# Mutations in a nanobody designed against RlpA

The target was the bacterial probable endolytic peptidoglycan transglycosylase RlpA.

Target sequence: MASGTCGASYYAEGRMTASGERFNPSAMTAAHKTLPLGSRVRVTNPRNGDSVTVRINDRGPYVGGRCLDLSRAAFAAIGDIGAGVMRVKYEVLAR

Starting nanobody, numbered sequentially along the chain: QWQLVESGGGLVQAGGSLRLSCTASGFTVSKESIGWYRQTAGNEREWVAFITRRGTTNYADSVKGRFTISRDNAKNTVYLQMNSLKPEDTAVYYCATFTGLPPLGGGDADYWGQGTPVTVSS

Predicted complex (target, then binder):
Amino acid sequence: MASGTCGASYYAEGRMTASGERFNPSAMTAAHKTLPLGSRVRVTNPRNGDSVTVRINDRGPYVGGRCLDLSRAAFAAIGDIGAGVMRVKYEVLAR
Amino acid sequence: QWQLVESGGGLVQAGGSLRLSCTASGFTVSKESIGWYRQTAGNEREWVAFITRRGTTNYADSVKGRFTISRDNAKNTVYLQMNSLKPEDTAVYYCATFTGLPPLGGGDADYWGQGTPVTVSS
């Protein structure tokens, strides 16, 4: 079971995800460079203890220091939208 | 067993106000991130607002400045105060939590209320 920490940001616009879905900023989804599409990942903001489980349905981010781009709703559930980025703990859940 | 129950929906004239309530049982609202979503017929649910465990509030752009999410811990209830309502705010409103991951079984938005309909007439 993979886990770690990294920088996370969010995106609110897009057309099609790498999984072939229409991007939905209200769904609990995220982008990751290499995790299998369909993977479920628990993402925790260590500053407040809030967590959300997201499904990986897209690729990226390709910016140094970040490993997750959350949907806007997923970010809003655990962080401060106005901050734009946050450090998270993540845990890939067993299927 | 975690439950969420919405109330407070109804028919209101454009420009009016409503307050929706989301009462939780089986868990404490201040220990979870609680959000409001809304849905119109034929469309996916749209995120509206979240309140986090420490009380940070986040809003969708379409409602920012008009809607306020708040929490009353004594009543184990989260509110959505909706002001300056527009016909496009017409929807079924749901509260939900995504942070109480069930250890076994795991739906994604694991706990939703049944919804409270809001109609804003022009």

All structures and binding effects were computed and would need confirmation by experiment.

## Round 1: Thr56Ile + Asn58Tyr

With Thr56Ile + Asn58Tyr, predicted association with the target deteriorated sharply, and the starting design remained the parent. In CDR2, Thr56 had rested against target Asp80, while Asn58 had hydrogen-bonded to the target backbone at Ala76, Gly79 and Ile81 and packed against Ala76 and Ile81. The variant could not be placed reliably, and neither mutation could be blamed individually.

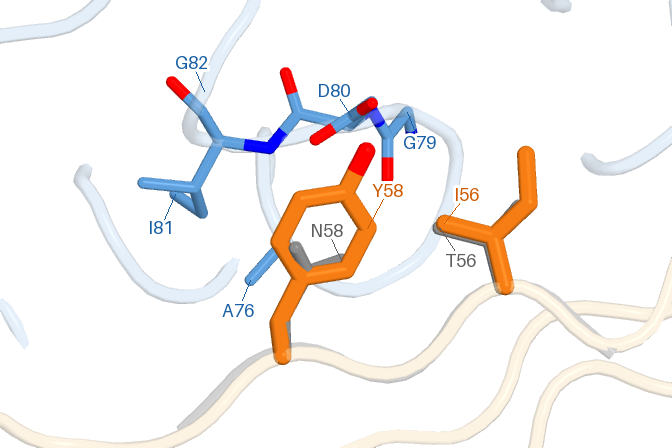
Thr56Ile + Asn58Tyr overlaid on the parent pose, with old side chains gray, new ones orange, and target Ala76, Gly79, Asp80 and Ile81 blue. Here and below, any dashes link polar atoms that lie close in one sampled model; the text follows the consensus of the predictions, so the two can differ.

## Round 2: Thr99Ser

Here Thr99Ser was examined. Modelled binding was essentially unaffected, and the parent was kept. In CDR3, Thr99 had only grazed target Ser51, whereas Ser99 hydrogen-bonded to it through its own backbone, without evident benefit.

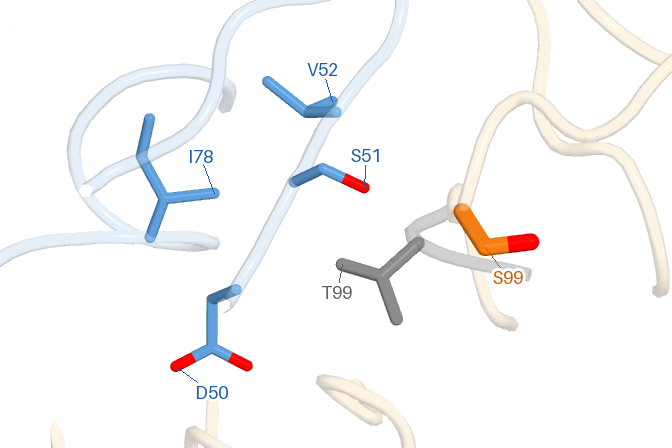
Thr99Ser beside target Asp50, Ser51, Val52 and Ile78.

## Round 3: Asn58Met

Carrying Asn58Met, the binder formed a far weaker predicted interaction than the parent, and the mutation was dropped. No dependable binding geometry emerged. Methionine lacks the amide with which asparagine had engaged three target backbone positions, suggesting that hydrophobic packing could not replace those hydrogen bonds.

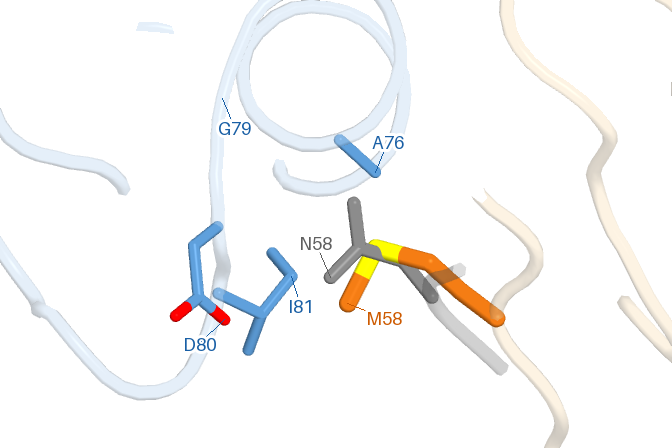
Asn58Met beside target Ala76, Gly79, Asp80 and Ile81.

## Round 4: Ser33Thr + Asp108Ala

With Ser33Thr + Asp108Ala, computed association worsened greatly, and neither mutation was kept. In CDR1, Thr33 preserved the serine's hydrogen bond to the backbone of target Ala77 and added packing there. In CDR3, Ala108 gave up a salt bridge to target Arg40 and merely brushed target Met28. The lost charge pair, the added bulk at position 33, or both may have been responsible.

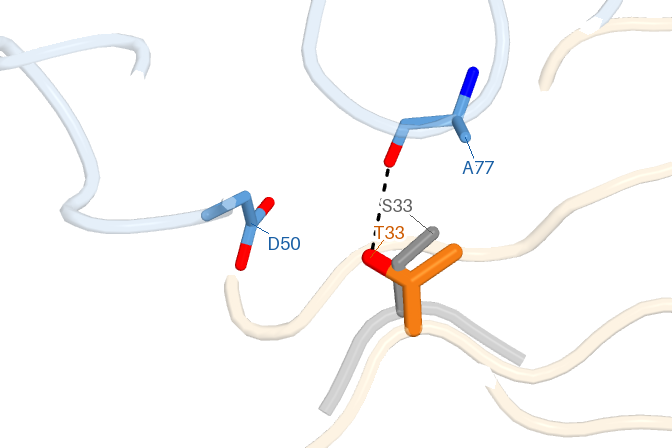
Ser33Thr beside target Asp50 and Ala77.

## Round 5: Glu32Lys + Asn58Thr

This round examined Glu32Lys + Asn58Thr. Predicted binding was severely diminished, with no credible pose, and the parent stood. The pair reversed a CDR1 charge that had lain just within reach of target Asp50 and removed the amide that had bonded to the target backbone. Their effects could not be separated here.

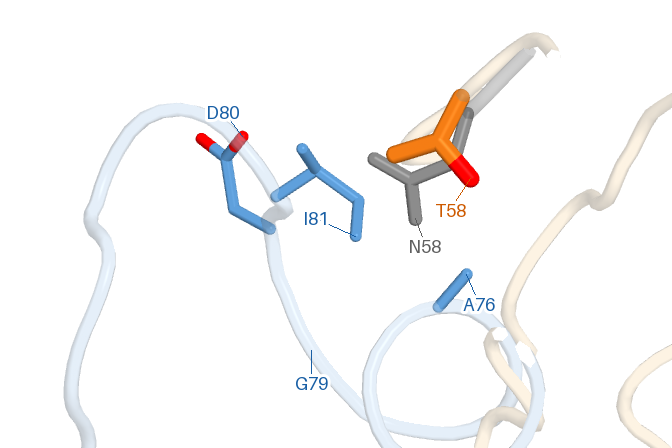
Asn58Thr overlaid on the parent pose near target Ala76, Gly79 and Ile81.

## Round 6: Arg54Phe

Carrying Arg54Phe, the binder was predicted to interact more strongly than the parent, and it became the new parent. In CDR2, Arg54 had packed against target Asn48 and hydrogen-bonded to the backbone of target Arg47. Phe54 kept only the packing, but neighbouring binder Arg53 gained a hydrogen bond to the Asn48 backbone. That bond, or the removal of positive charge near Arg47, may have accounted for the improvement.

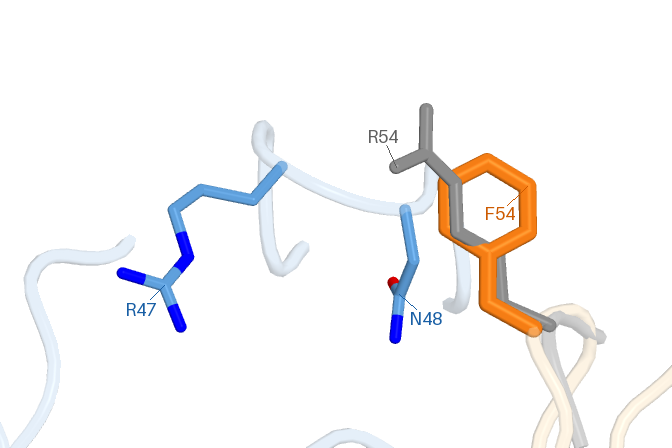
Arg54Phe beside target Arg47 and Asn48.

## Round 7: Asn58Asp

With Asn58Asp, modelled association fell far below that of the Phe54 parent, which was retained. The complex could not be modelled with confidence. Aspartate has nearly the shape of asparagine but cannot donate side-chain hydrogen bonds to backbone carbonyls, so the result suggested that size alone was insufficient. Its negative charge may also have been unfavorable near target Asp80.

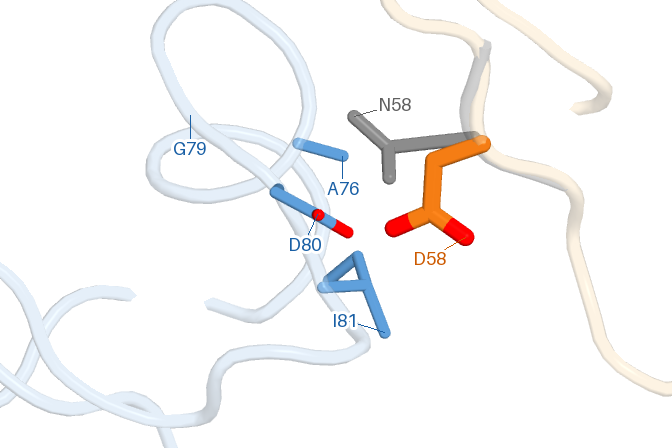
Asn58Asp overlaid on the parent pose near target Ala76, Gly79, Asp80 and Ile81.

## Round 8: Thr52Tyr

Here Thr52Tyr was tested. Computed binding was greatly reduced, and the mutation was discarded. Thr52 in CDR2 had packed against target Ile78, whereas the tyrosine variant had no reliable placement. The large aromatic ring probably exceeded the space available between the two proteins.

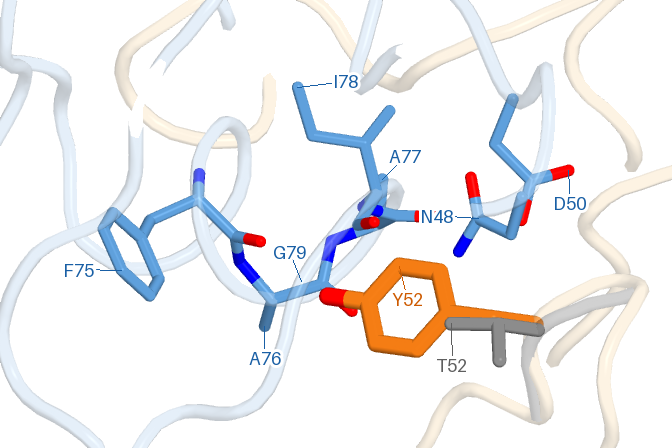
Thr52Tyr overlaid on the parent pose near target Asn48, Asp50, Ala77 and Ile78.

## Round 9: Phe54Thr + Gly107Arg

Carrying Phe54Thr + Gly107Arg, the binder formed a stronger predicted interaction than the parent, and both mutations were carried forward. Thr54 packed against target Asn48 as phenylalanine had. In CDR3, Gly107 had made no persistent contact, and Arg107 lay near target Arg40, a pairing of like charges that would ordinarily be unfavorable.

Elsewhere, binder Pro102 gained packing against target Arg42, binder Tyr37 recovered the packing against target Ser26 seen in the starting design, and binder Arg53 lost its bond to the Asn48 backbone. The added packing may have helped, but contacts at the mutated sites did not explain the gain, and neither mutation could be credited alone.

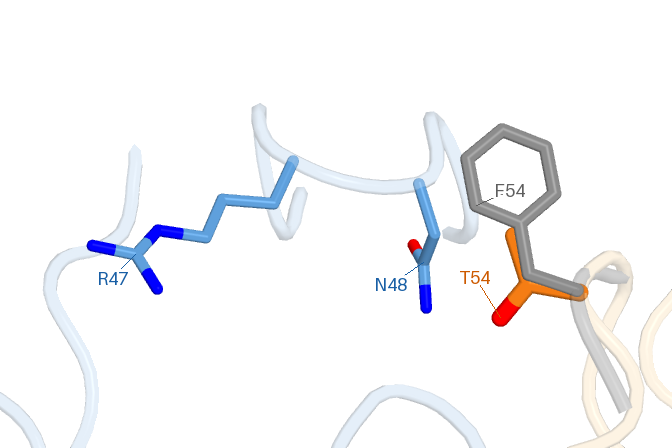
Phe54Thr beside target Arg47 and Asn48.

## Round 10: Thr52Asn + Tyr59Glu

With Thr52Asn + Tyr59Glu, predicted association deteriorated, and both CDR2 mutations were dropped. Asn52 exchanged the threonine's packing against target Ile78 for glancing contacts with Asn48, Asp50 and Ala77 through Gly79. Glu59 lost the hydrogen bond between the Tyr59 backbone and target Arg72, and binder Pro102 no longer packed against target Arg42. Together, these losses suggested a loosening across the interface.

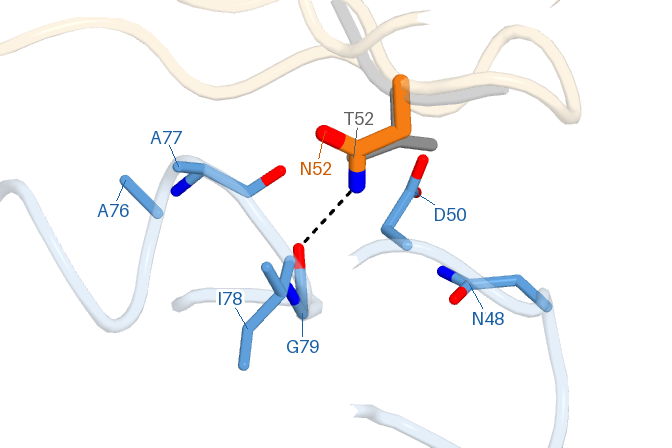
Thr52Asn beside target Asn48, Asp50, Ala77, Ile78 and Gly79.

## Round 11: Asn58Phe + Gly100Ser

This round tested Asn58Phe + Gly100Ser. Modelled binding was sharply diminished, the pose was uncertain, and the parent was kept. The phenylalanine ring could not supply the hydrogen bonds of Asn58. In CDR3, the Gly100 backbone had bonded to target Arg42, and serine might have restricted that loop geometry, although its effect was not isolated.

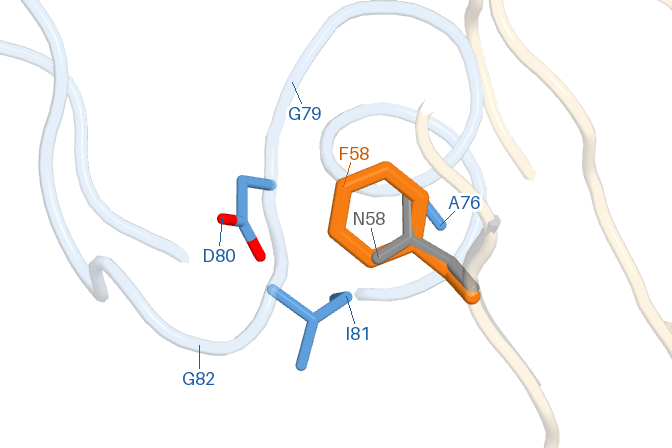
Asn58Phe overlaid on the parent pose near target Ala76, Gly79 and Ile81.

## Round 12: Asn58Asp

Carrying Asn58Asp, now alongside Thr54 and Arg107, the binder again formed a far weaker computed interaction than its parent and was set aside. As in round 7, no trustworthy pose was obtained. The intervening mutations had apparently not relieved the dependence on the asparagine's bonds to the target backbone.

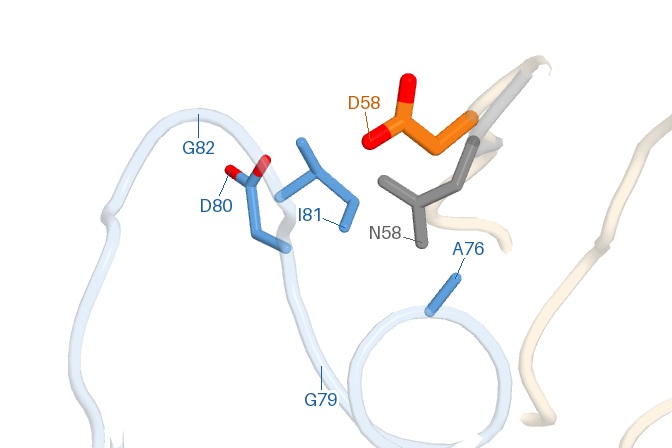
Asn58Asp overlaid on the parent pose near target Ala76 and Gly79 through Gly82.

## Round 13: Asn58Lys

With Asn58Lys, predicted association declined steeply, leaving the parent unchanged. The variant lacked a well-defined binding mode. Lysine can donate hydrogen bonds and might have complemented target Asp80, but its long, flexible side chain presumably could not reproduce the geometry of the short amide.

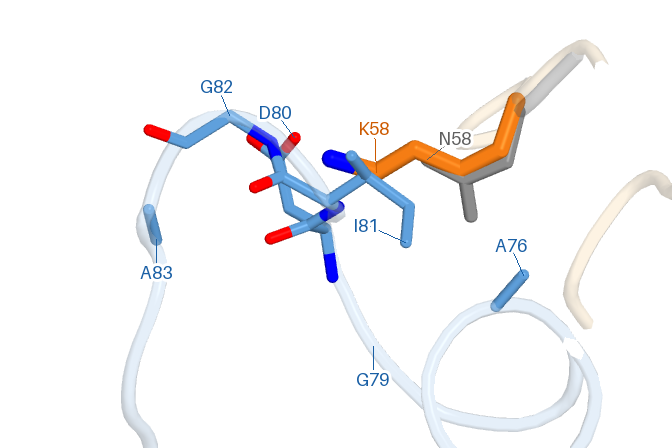
Asn58Lys overlaid on the parent pose near target Ala76 and Gly79 through Ala83.

## Round 14: Gly106Arg

Here Gly106Arg was examined. Computed binding was about the same, and the mutation was not adopted. Gly106 in CDR3 had made marginal contact with target Arg40, and Arg106 found no consistent partner. The position seemed peripheral enough to accommodate a large, charged side chain.

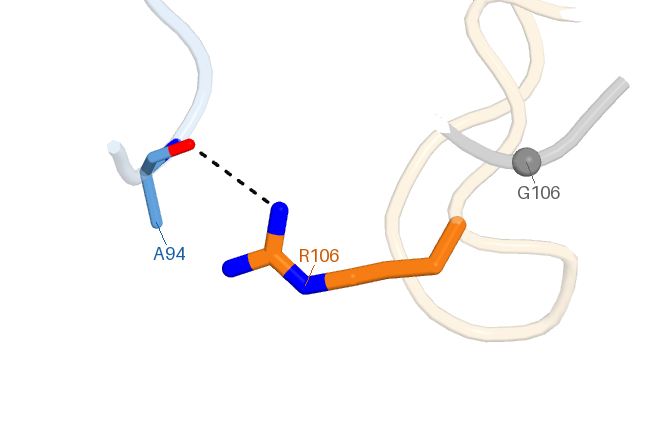
Gly106Arg shown with target Ala94.

## Round 15: Glu32Lys

Carrying Glu32Lys, the binder was predicted to interact far more weakly than the parent, which was retained. No convincing pose emerged, so this mutation was damaging even without its partner from round 5. The faint contact between Glu32 and target Asp50 did not explain so large a loss, particularly as lysine would seem the better charge match. An effect on binder loop conformation was possible but not established.

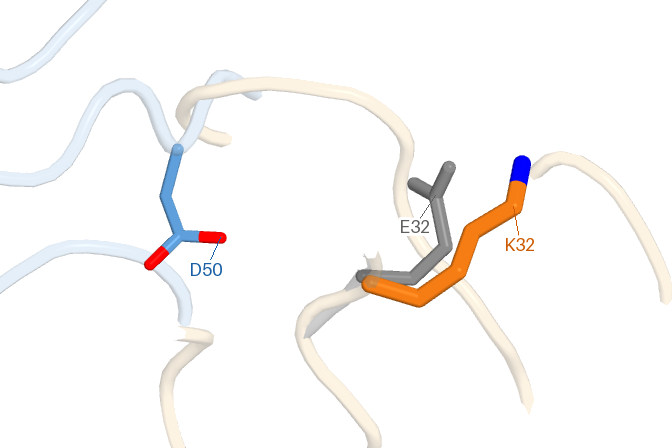
Glu32Lys overlaid on the parent pose near target Asp50.

## Round 16: Ser33Trp + Arg53Lys

With Ser33Trp + Arg53Lys, modelled association deteriorated severely, and the variant, which could not be positioned reliably, was rejected. Ser33 had bonded to the backbone of target Ala77. Arg53 had lain against target Gly49 and Asp50, hydrogen-bonding to the Gly49 backbone and, through its own backbone, to Asp50. Tryptophan may have crowded the interface, and lysine may have substituted poorly for arginine, but their contributions were unresolved.

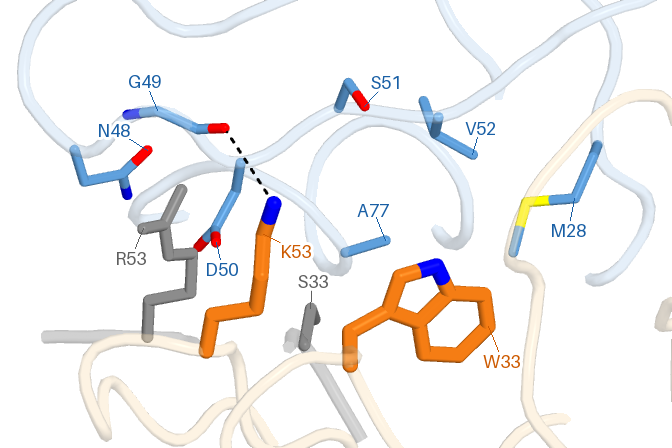
Ser33Trp + Arg53Lys beside target Met28, Gly49, Asp50 and Ala77.

## Round 17: Asn58Val

This round examined Asn58Val. Predicted binding was greatly diminished, and asparagine was kept. The model gave no secure placement. Valine is compact but has no polar side-chain group, which again pointed to lost hydrogen bonds to the target backbone as a likely cause.

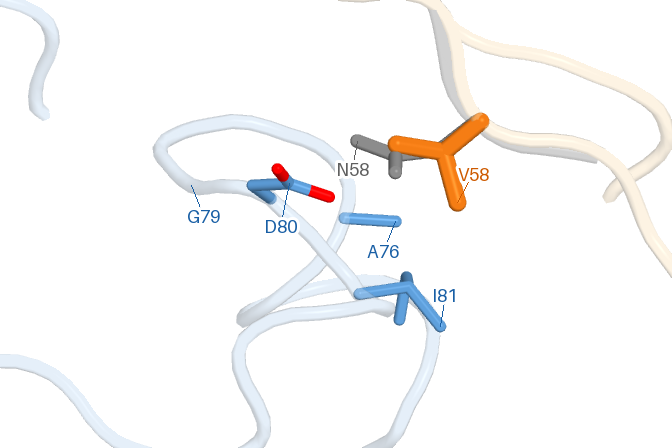
Asn58Val overlaid on the parent pose near target Ala76, Gly79 and Ile81.

## Round 18: Asn58Tyr

Carrying Asn58Tyr, the binder formed a much weaker computed interaction than the parent and was discarded. Its pose was as unresolved as that of the round 1 variant, this time without Thr56Ile. The tyrosine hydroxyl, at the far end of a rigid ring, probably could not occupy the position of the amide.

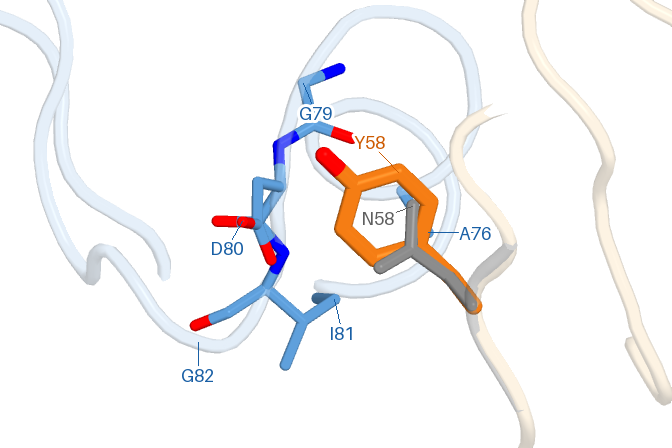
Asn58Tyr overlaid on the parent pose near target Ala76 and Gly79 through Gly82.

## Round 19: Thr54Ser

With Thr54Ser, predicted association weakened, and threonine was retained. Thr54 had packed against target Asn48, whereas Ser54 only skimmed Asn48 and Asp50. Packing between binder Pro102 and target Arg42 was also lost. Because the two side chains differ by one methyl group, a little nonpolar bulk against Asn48 appeared to matter.

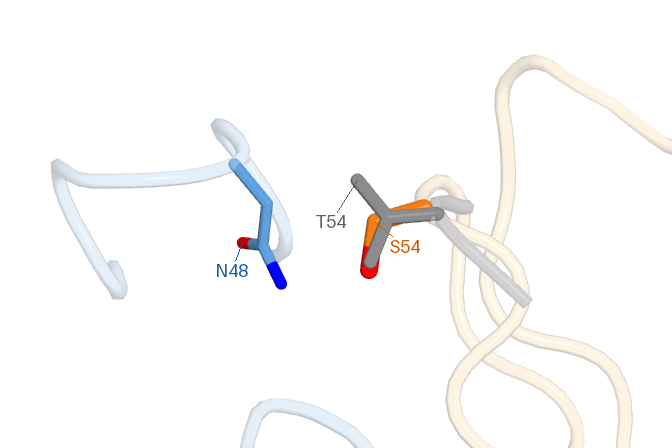
Thr54Ser beside target Asn48.

## The resulting design: Arg54Thr + Gly107Arg

The best design overall arose in round 9. It differed from the starting nanobody by Arg54Thr + Gly107Arg and was predicted to bind better, although its interface was modelled with only moderate confidence.

Final sequence: QWQLVESGGGLVQAGGSLRLSCTASGFTVSKESIGWYRQTAGNEREWVAFITRTGTTNYADSVKGRFTISRDNAKNTVYLQMNSLKPEDTAVYYCATFTGLPPLGGRDADYWGQGTPVTVSS

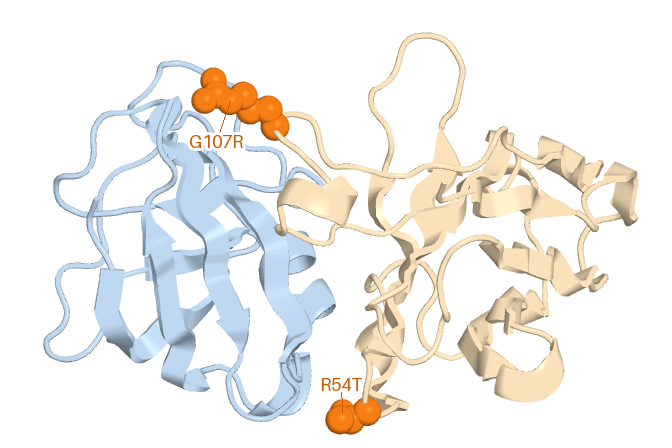
The final complex, with the target pale blue, the binder pale orange and the side chains introduced by Arg54Thr + Gly107Arg as orange spheres.

The predictions favored a binder that met the exposed backbone of RlpA with closely fitted polar groups. The clearest requirement was binder Asn58, bonded to target Ala76, Gly79 and Ile81. Methionine, aspartate, lysine, valine and tyrosine each caused a large predicted loss there on their own. Binder Ser33 and Arg53 also bonded to the target backbone, although they were mutated only in pairs. Position 52 appeared to need a compact side chain against target Ile78. At position 54, against target Asn48, phenylalanine outperformed arginine and threonine outperformed serine, suggesting a preference for an uncharged residue with some nonpolar surface.

Several binder residues contributed contacts but were never varied. Tyr37, Trp47, Phe50 and Phe98 together covered target Ser26, Met28 and the helix face from Arg72 to Ala77. Glu44 bonded to target Asn24, Asp61 formed a salt bridge with target Arg72, and Pro102 packed against target Arg42.

The predictions tolerated serine at binder position 99 and arginine at 106 without rewarding either. They argued against replacing Asn58, placing a large ring at position 52 or introducing lysine at position 32. Less certainly, because the evidence came from paired mutations, they also disfavored enlarging Ser33 or removing Asp108.